Mutations in an antibody Fv against a DUF982 domain-containing protein

The target was a DUF982 domain-containing protein from Paracoccaceae, possibly a single domain of it: MEDQATGLRTIRPVAYQETDNRFRIVSDANGMGKALIEHCDFFDTNYLRAARSCIAFAEGNATPEKVRADFIQALMSAGVFVREG

The starting antibody Fv was: VH: QVQLQQSGPRLVRPSQTLSLTCAISGDSISNSRAVWSWIRQSPSRGLEWLGYTYYKGRWYNDYAVSVKSRITVNPDTSRNQFTLQLNSVTPEDTALYYCARIGVESVDSLLPFIAYWGQGTLVTVSS VL: QSALTQPASVSGSPGQSITISCTGTSSNIGGGQFVNWYQQHPDKAPKVLLYEDSKRASGVSSRFSGSKSGNTASLTISGLQAEDQADYHCSSRASSGQLVFGGGTKLTVL

Residues are numbered sequentially along each chain, not by an antibody scheme. Binder residues carry the prefix VH or VL, and all others belong to the target. All structures and binding effects came from computed models of the complex, not from measurement.

The site comprised two helical stretches and the loop between them, C40 to F43. In the starting model, VH V35, VH Y52, VH V104, VH P112 and VL R93 surrounded the loop's phenylalanines, F42 and F43, while VH K56 and VH Y54 hydrogen-bonded to C40 and D41, respectively. VH L110 lay against both helices. Each design was compared with the parent sequence, meaning the best one up to that point.

(1) The predicted affinity of the VL Q33→N variant came out even with that of the parent sequence. Glutamine at this CDR-L1 position only grazed R52, as did the shorter asparagine, so little seemed to depend on the amide's reach. The mutation was not kept.

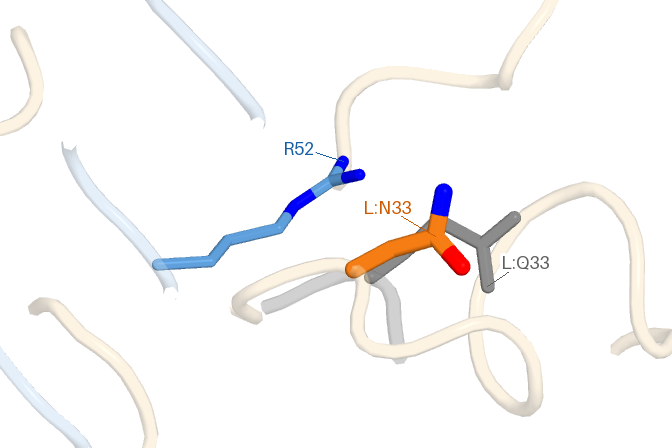
VL Q33→N is shown near target R52, with the old side chain gray, the new one orange and the target blue. Throughout, dashed lines are the polar contacts of just the one model drawn; a bond that most other predictions lack is treated as absent in the text.

(2) The computed effect of VH Y52→F with VH I102→L was neutral for binding, and neither was retained. The CDR-H2 ring stayed against F43 without its hydroxyl. In CDR-H3, a marginal contact with F42 gave way to leucine packing on F43. Both changes preserved nonpolar surface beside the target loop.

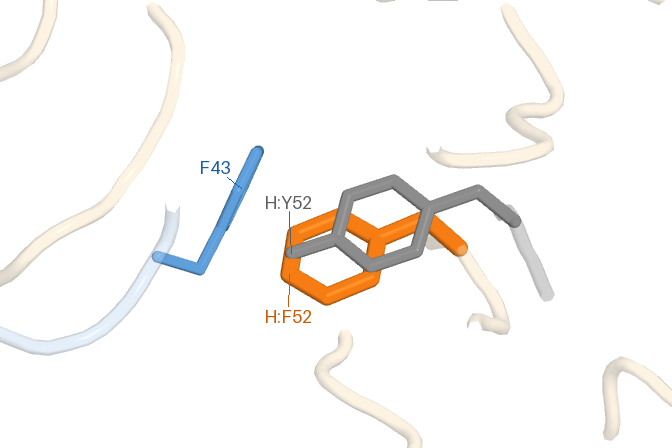
VH Y52→F is shown with target F43.

(3) VH R33→D was expected to leave binding unchanged and was not kept. The CDR-H1 arginine had rested on I37 and formed a salt bridge with E38, whereas aspartate only brushed I37 and F42. Tolerance of the charge reversal suggested that the salt bridge contributed little.

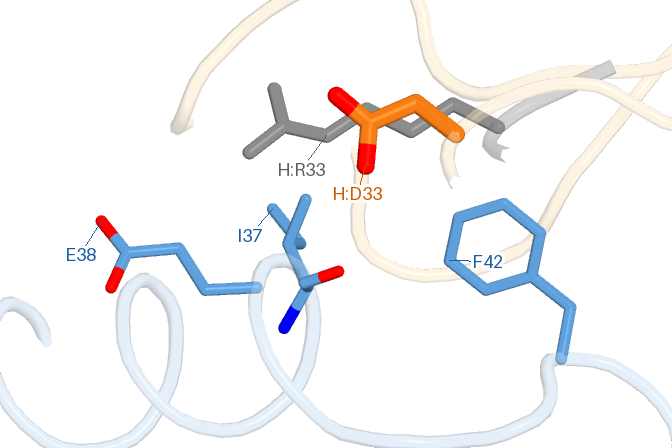
VH R33→D is shown with target I37, E38 and F42.

(4) In the model, VH K56→R, VH V104→M and VH L110→N together seemed to hurt binding severely, and they were discarded. The lysine had hydrogen-bonded to the C40 backbone, the valine had touched F42, and the leucine had packed against G33, I37, A51 and I55. The variant could not be placed reliably. A polar amide on the leucine's nonpolar patch was a plausible cause, though it was not tested alone.

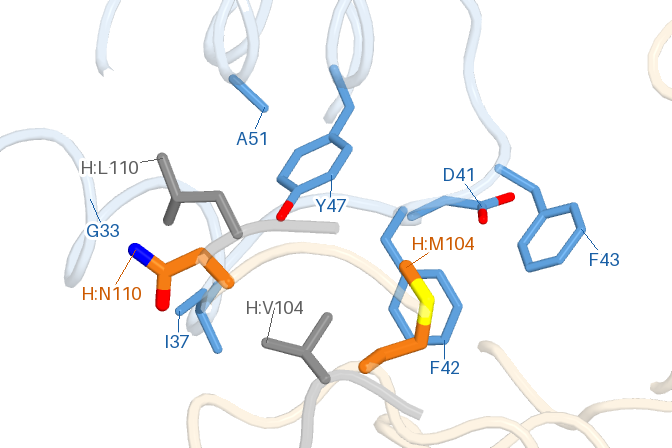
VH L110→N and VH V104→M are laid onto the parent's pose, near target G33, I37, F42, Y47 and A51.

(5) In the VH A34→T variant, predicted binding was about as strong as in the parent sequence, which stood. The CDR-H1 alanine had scarcely reached F42, and threonine made no lasting contact. VH Y54 lost its packing on D41 at no evident cost.

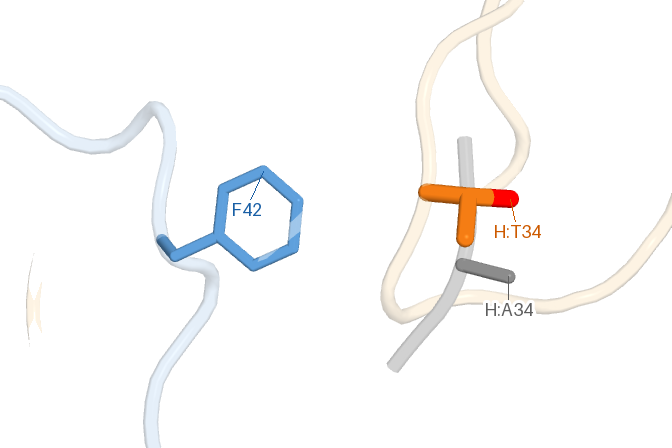
VH A34→T is shown with target F42.

(6) With VH K56→H, VH V104→M and VL R93→W in place, the Fv was predicted to bind much as before. Histidine traded the C40 backbone hydrogen bond for packing on D41, and methionine reached Y47 as well as F42. Tryptophan stayed on F43 but lacked arginine's backbone hydrogen bond and L48 contact. Gains and losses may have cancelled, and none of the mutations was kept.

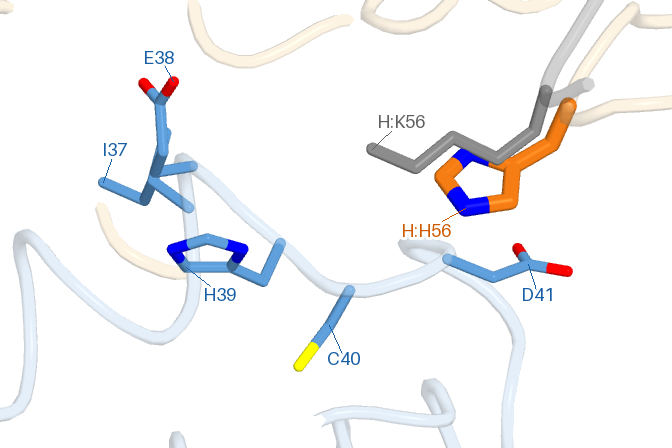
VH K56→H is shown with target residues I37 to D41.

(7) The predicted affinity of the variant with VH L110→V and VL R93→K came out far behind that of the parent sequence, and it was dropped. Leucine had bridged the helices and arginine had held F43 and L48, but the variant gave no dependable pose for comparison. The shorter, branched valine may have underfilled the leucine's site, although lysine could have shared the blame.

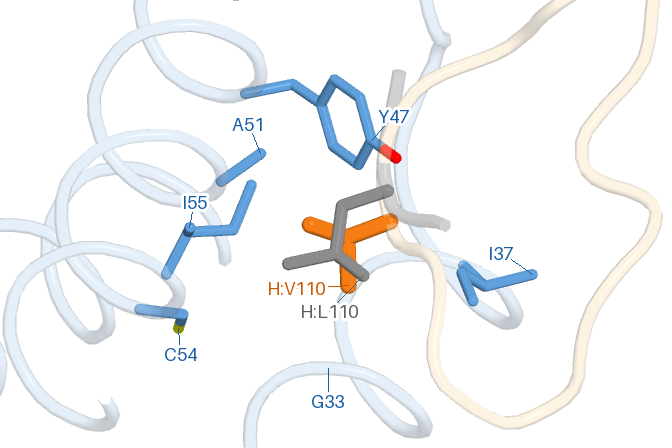
VH L110→V is shown with target G33, I37, A51 and I55.

(8) The modelled effect of VH L110→M was neutral for binding, so leucine remained. Methionine preserved the contacts with G33, A51 and I55 and the hydrogen bond from its backbone to Y47, while exchanging I37 for C54. A flexible nonpolar side chain of similar size apparently suited this site equally well.

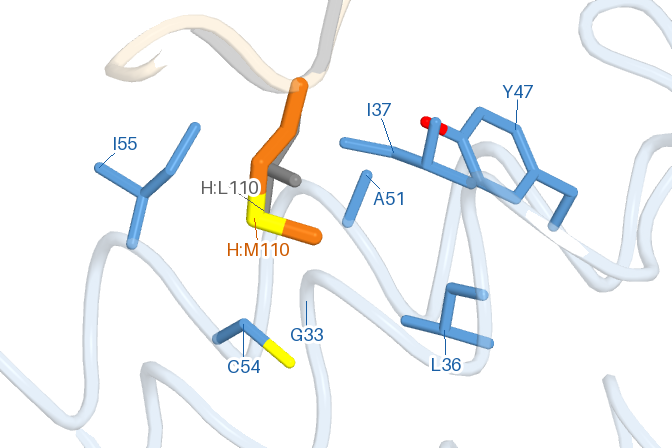
VH L110→M is shown with target G33, I37, A51, C54 and I55.

(9) VH Y52→W, VH L110→N and VL E52→W were together expected to weaken binding greatly and were rejected. The tyrosine had contacted F43, the leucine both helices and the glutamate I55. No trustworthy pose emerged for their replacements. The asparagine shared with design 4 again cast suspicion on VH position 110, but the bulky tryptophans could also have contributed.

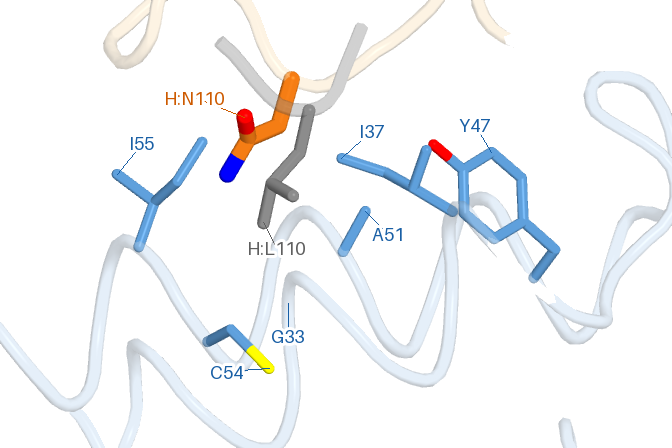
VH L110→N is shown with target G33, I37, A51 and I55.

(10) VL R93→Y seemed to help binding in the model and entered the parent sequence. The CDR-L3 tyrosine packed on F43, giving up arginine's hydrogen bond to that residue's backbone and its L48 contact. Elsewhere, VH K56 gained a hydrogen bond to the I37 backbone, VH V104 reached I37 and VH V107 reached K34, while VH L110 left I55. Ring-to-ring packing may have seated the Fv better, although tryptophan here had brought no net gain alongside the other mutations of design 6.

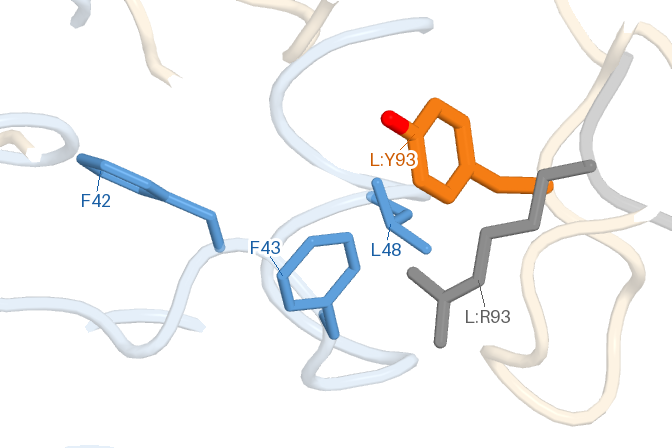
VL R93→Y is shown with target F42, F43 and L48.

(11) In the variant with VH K56→Q and VL E52→Y, predicted binding was weaker than in the parent sequence, and both were dropped. Lysine had hydrogen-bonded to the backbones of I37 and C40, whereas glutamine held only C40. The CDR-L2 tyrosine packed on R52 and I55, where glutamate had only skimmed I55, and VL K55 gained a salt bridge with E59. The lost hydrogen bond or the removed charges may have outweighed these additions.

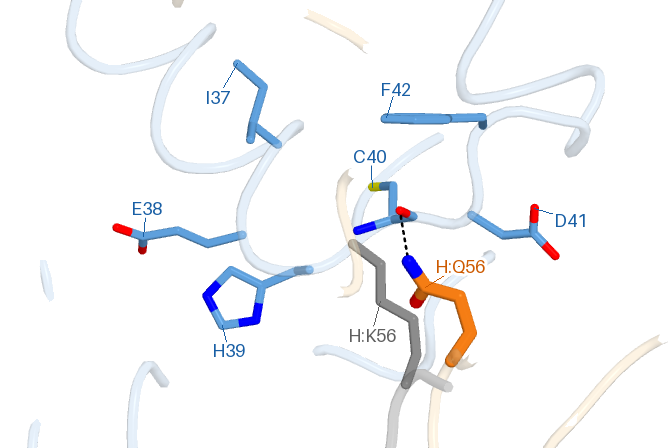
VH K56→Q is shown with target residues I37 to F42.

(12) With VL Q33→E in place, the Fv was predicted to bind as before, and the parent sequence stood. Glutamate, like glutamine, lay at the fringe of R52. The opposite charges formed no salt bridge, consistent with a peripheral position.

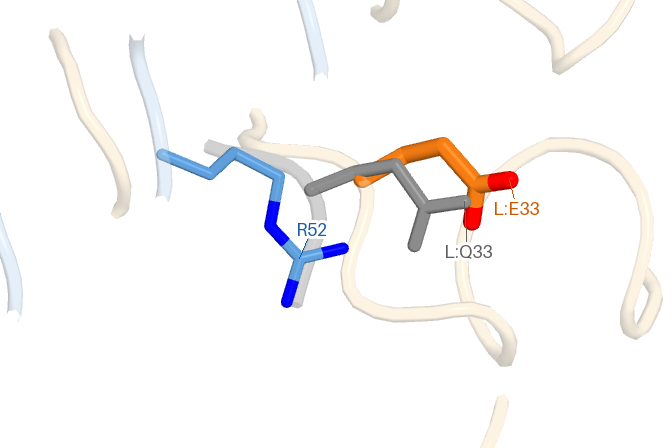
VL Q33→E is shown with target R52.

(13) The computed affinity of the variant with VH Y52→W and VH L110→Y fell far behind that of the parent sequence, and it was discarded. Tryptophan maintained the F43 contact. Tyrosine kept most of leucine's partners but exchanged I37 for I55. Meanwhile, VH V107 lost K34 and I37, and VH I102 lost F43. Either enlarged side chain might have displaced CDR-H3.

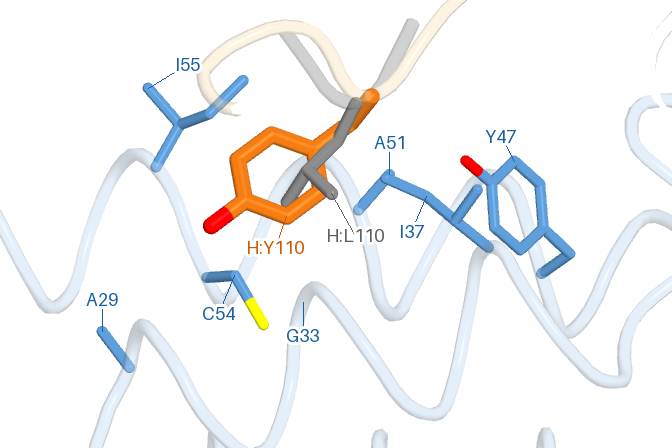
VH L110→Y is shown with target G33, I37, A51, C54 and I55.

(14) The predicted effect of VH R33→S, VH V35→A and VH Y52→R was unfavorable for binding, and none was kept. Serine contacted F42 in place of I37, alanine held F43 but lost F42, and arginine replaced the ring against F43. VH V107 also left I37. Reduced nonpolar cover around the phenylalanines was a possible cause, despite some new contacts elsewhere.

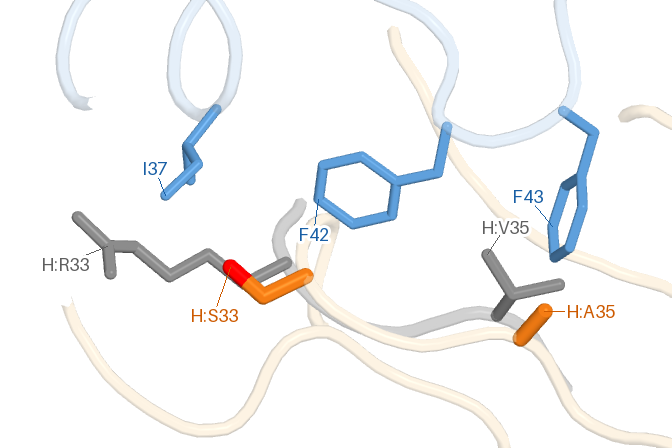
VH V35→A and VH R33→S are shown with target I37, F42 and F43.

(15) VH V35→E was expected to weaken binding, so valine stayed. This CDR-H1 residue had touched both F42 and F43, but glutamate touched only F43. VH K56 lost its hydrogen bond to I37, and VH V107 came away from K34 and I37. A carboxylate beside these rings probably paid a desolvation cost with no compensating partner.

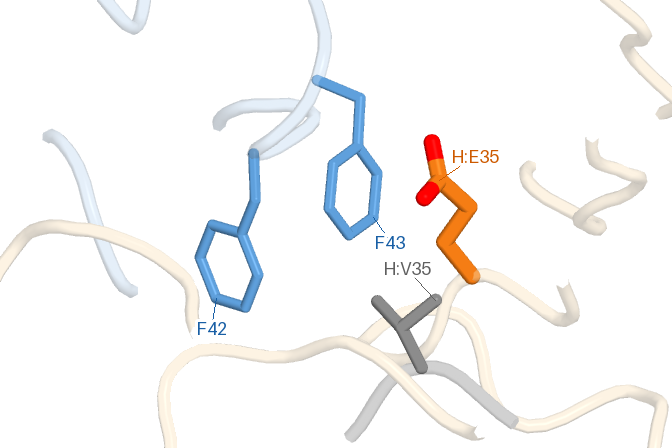
VH V35→E is shown with target F42 and F43.

(16) VH D108→L appeared to help binding in the model and was carried forward. The CDR-H3 aspartate had made no consistent contact, whereas leucine packed on A29 and N30, and the neighboring VH V107 also reached N30. Replacing a charge with a nonpolar side chain apparently extended the interface along the first helix.

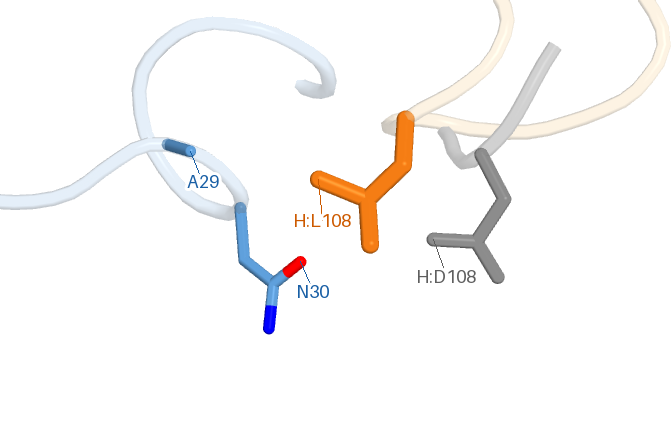
VH D108→L is shown with target A29 and N30.

(17) In the variant with VH L111→Y and VL G32→D, predicted binding was stronger than in the parent sequence, which it replaced. The CDR-H3 leucine had contacted A51 and I55, while tyrosine lay against L48 and R52. VH W49 and VL L99 joined the packing on F43 as VH V35 left it. The CDR-L1 aspartate, like glycine, hardly touched R52, though it may have attracted it electrostatically. Neither mutation could be credited separately.

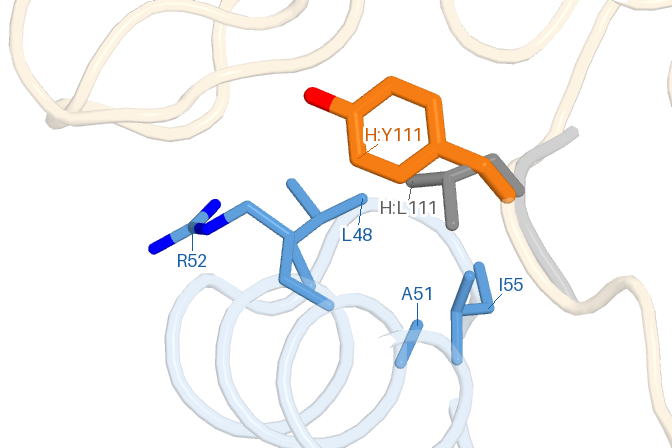
VH L111→Y is shown with target L48, A51, R52 and I55.

(18) With VH S32→K, VH G103→M and VH Y111→I in place, the Fv was predicted to bind more tightly, and all three were kept. Lysine, like serine, only grazed I37. Methionine made no stable contact where glycine had brushed F42. Isoleucine packed on I55 in place of L48 and R52, and VH Y52 gained packing on D41. These contacts did not clearly explain the gain.

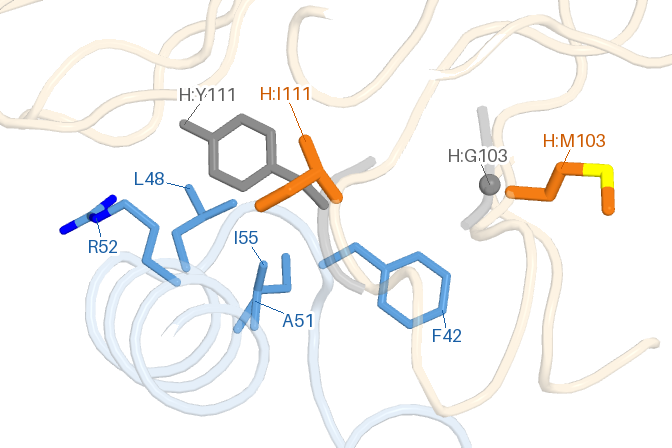
VH Y111→I and VH G103→M are shown with target F42, L48, R52 and I55.

Design 18 was the best overall, with predicted binding far better than that of the starting Fv. Relative to the start, it carried VH S32→K, VH G103→M, VH D108→L, VH L111→I, VL G32→D and VL R93→Y.

Its sequence was: VH: QVQLQQSGPRLVRPSQTLSLTCAISGDSISNKRAVWSWIRQSPSRGLEWLGYTYYKGRWYNDYAVSVKSRITVNPDTSRNQFTLQLNSVTPEDTALYYCARIMVESVLSLIPFIAYWGQGTLVTVSS VL: QSALTQPASVSGSPGQSITISCTGTSSNIGGDQFVNWYQQHPDKAPKVLLYEDSKRASGVSSRFSGSKSGNTASLTISGLQAEDQADYHCSSYASSGQLVFGGGTKLTVL

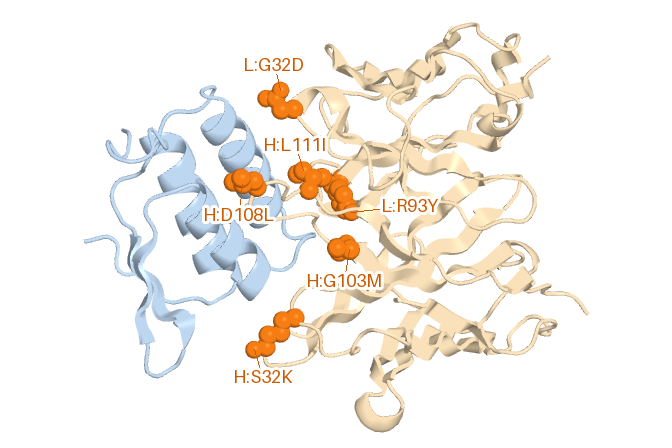
The final complex is shown with the target pale blue, the binder pale orange and the side chains that differ from the start as orange spheres.

Overall, the predictions favored a largely nonpolar grip on both the target's loop and its helices. Around F42 and F43, this meant small nonpolar side chains at VH 35 and VH 104 and rings at VH 52 and VL 93, where tyrosine helped on its own. Along the helices, it meant leucine at VH 108, valine at VH 107 and leucine or methionine at VH 110, while VH 111 accommodated several hydrophobic shapes. Lysine at VH 56 supplied hydrogen bonds to the target backbone.

The predictions disfavored a negative charge at VH 35. They also strongly disfavored every design with asparagine, valine or tyrosine at VH 110, although each carried other mutations too. Charge changes at VH 33 and VL 33 made little difference, and additional contacts did not always bring better predicted binding.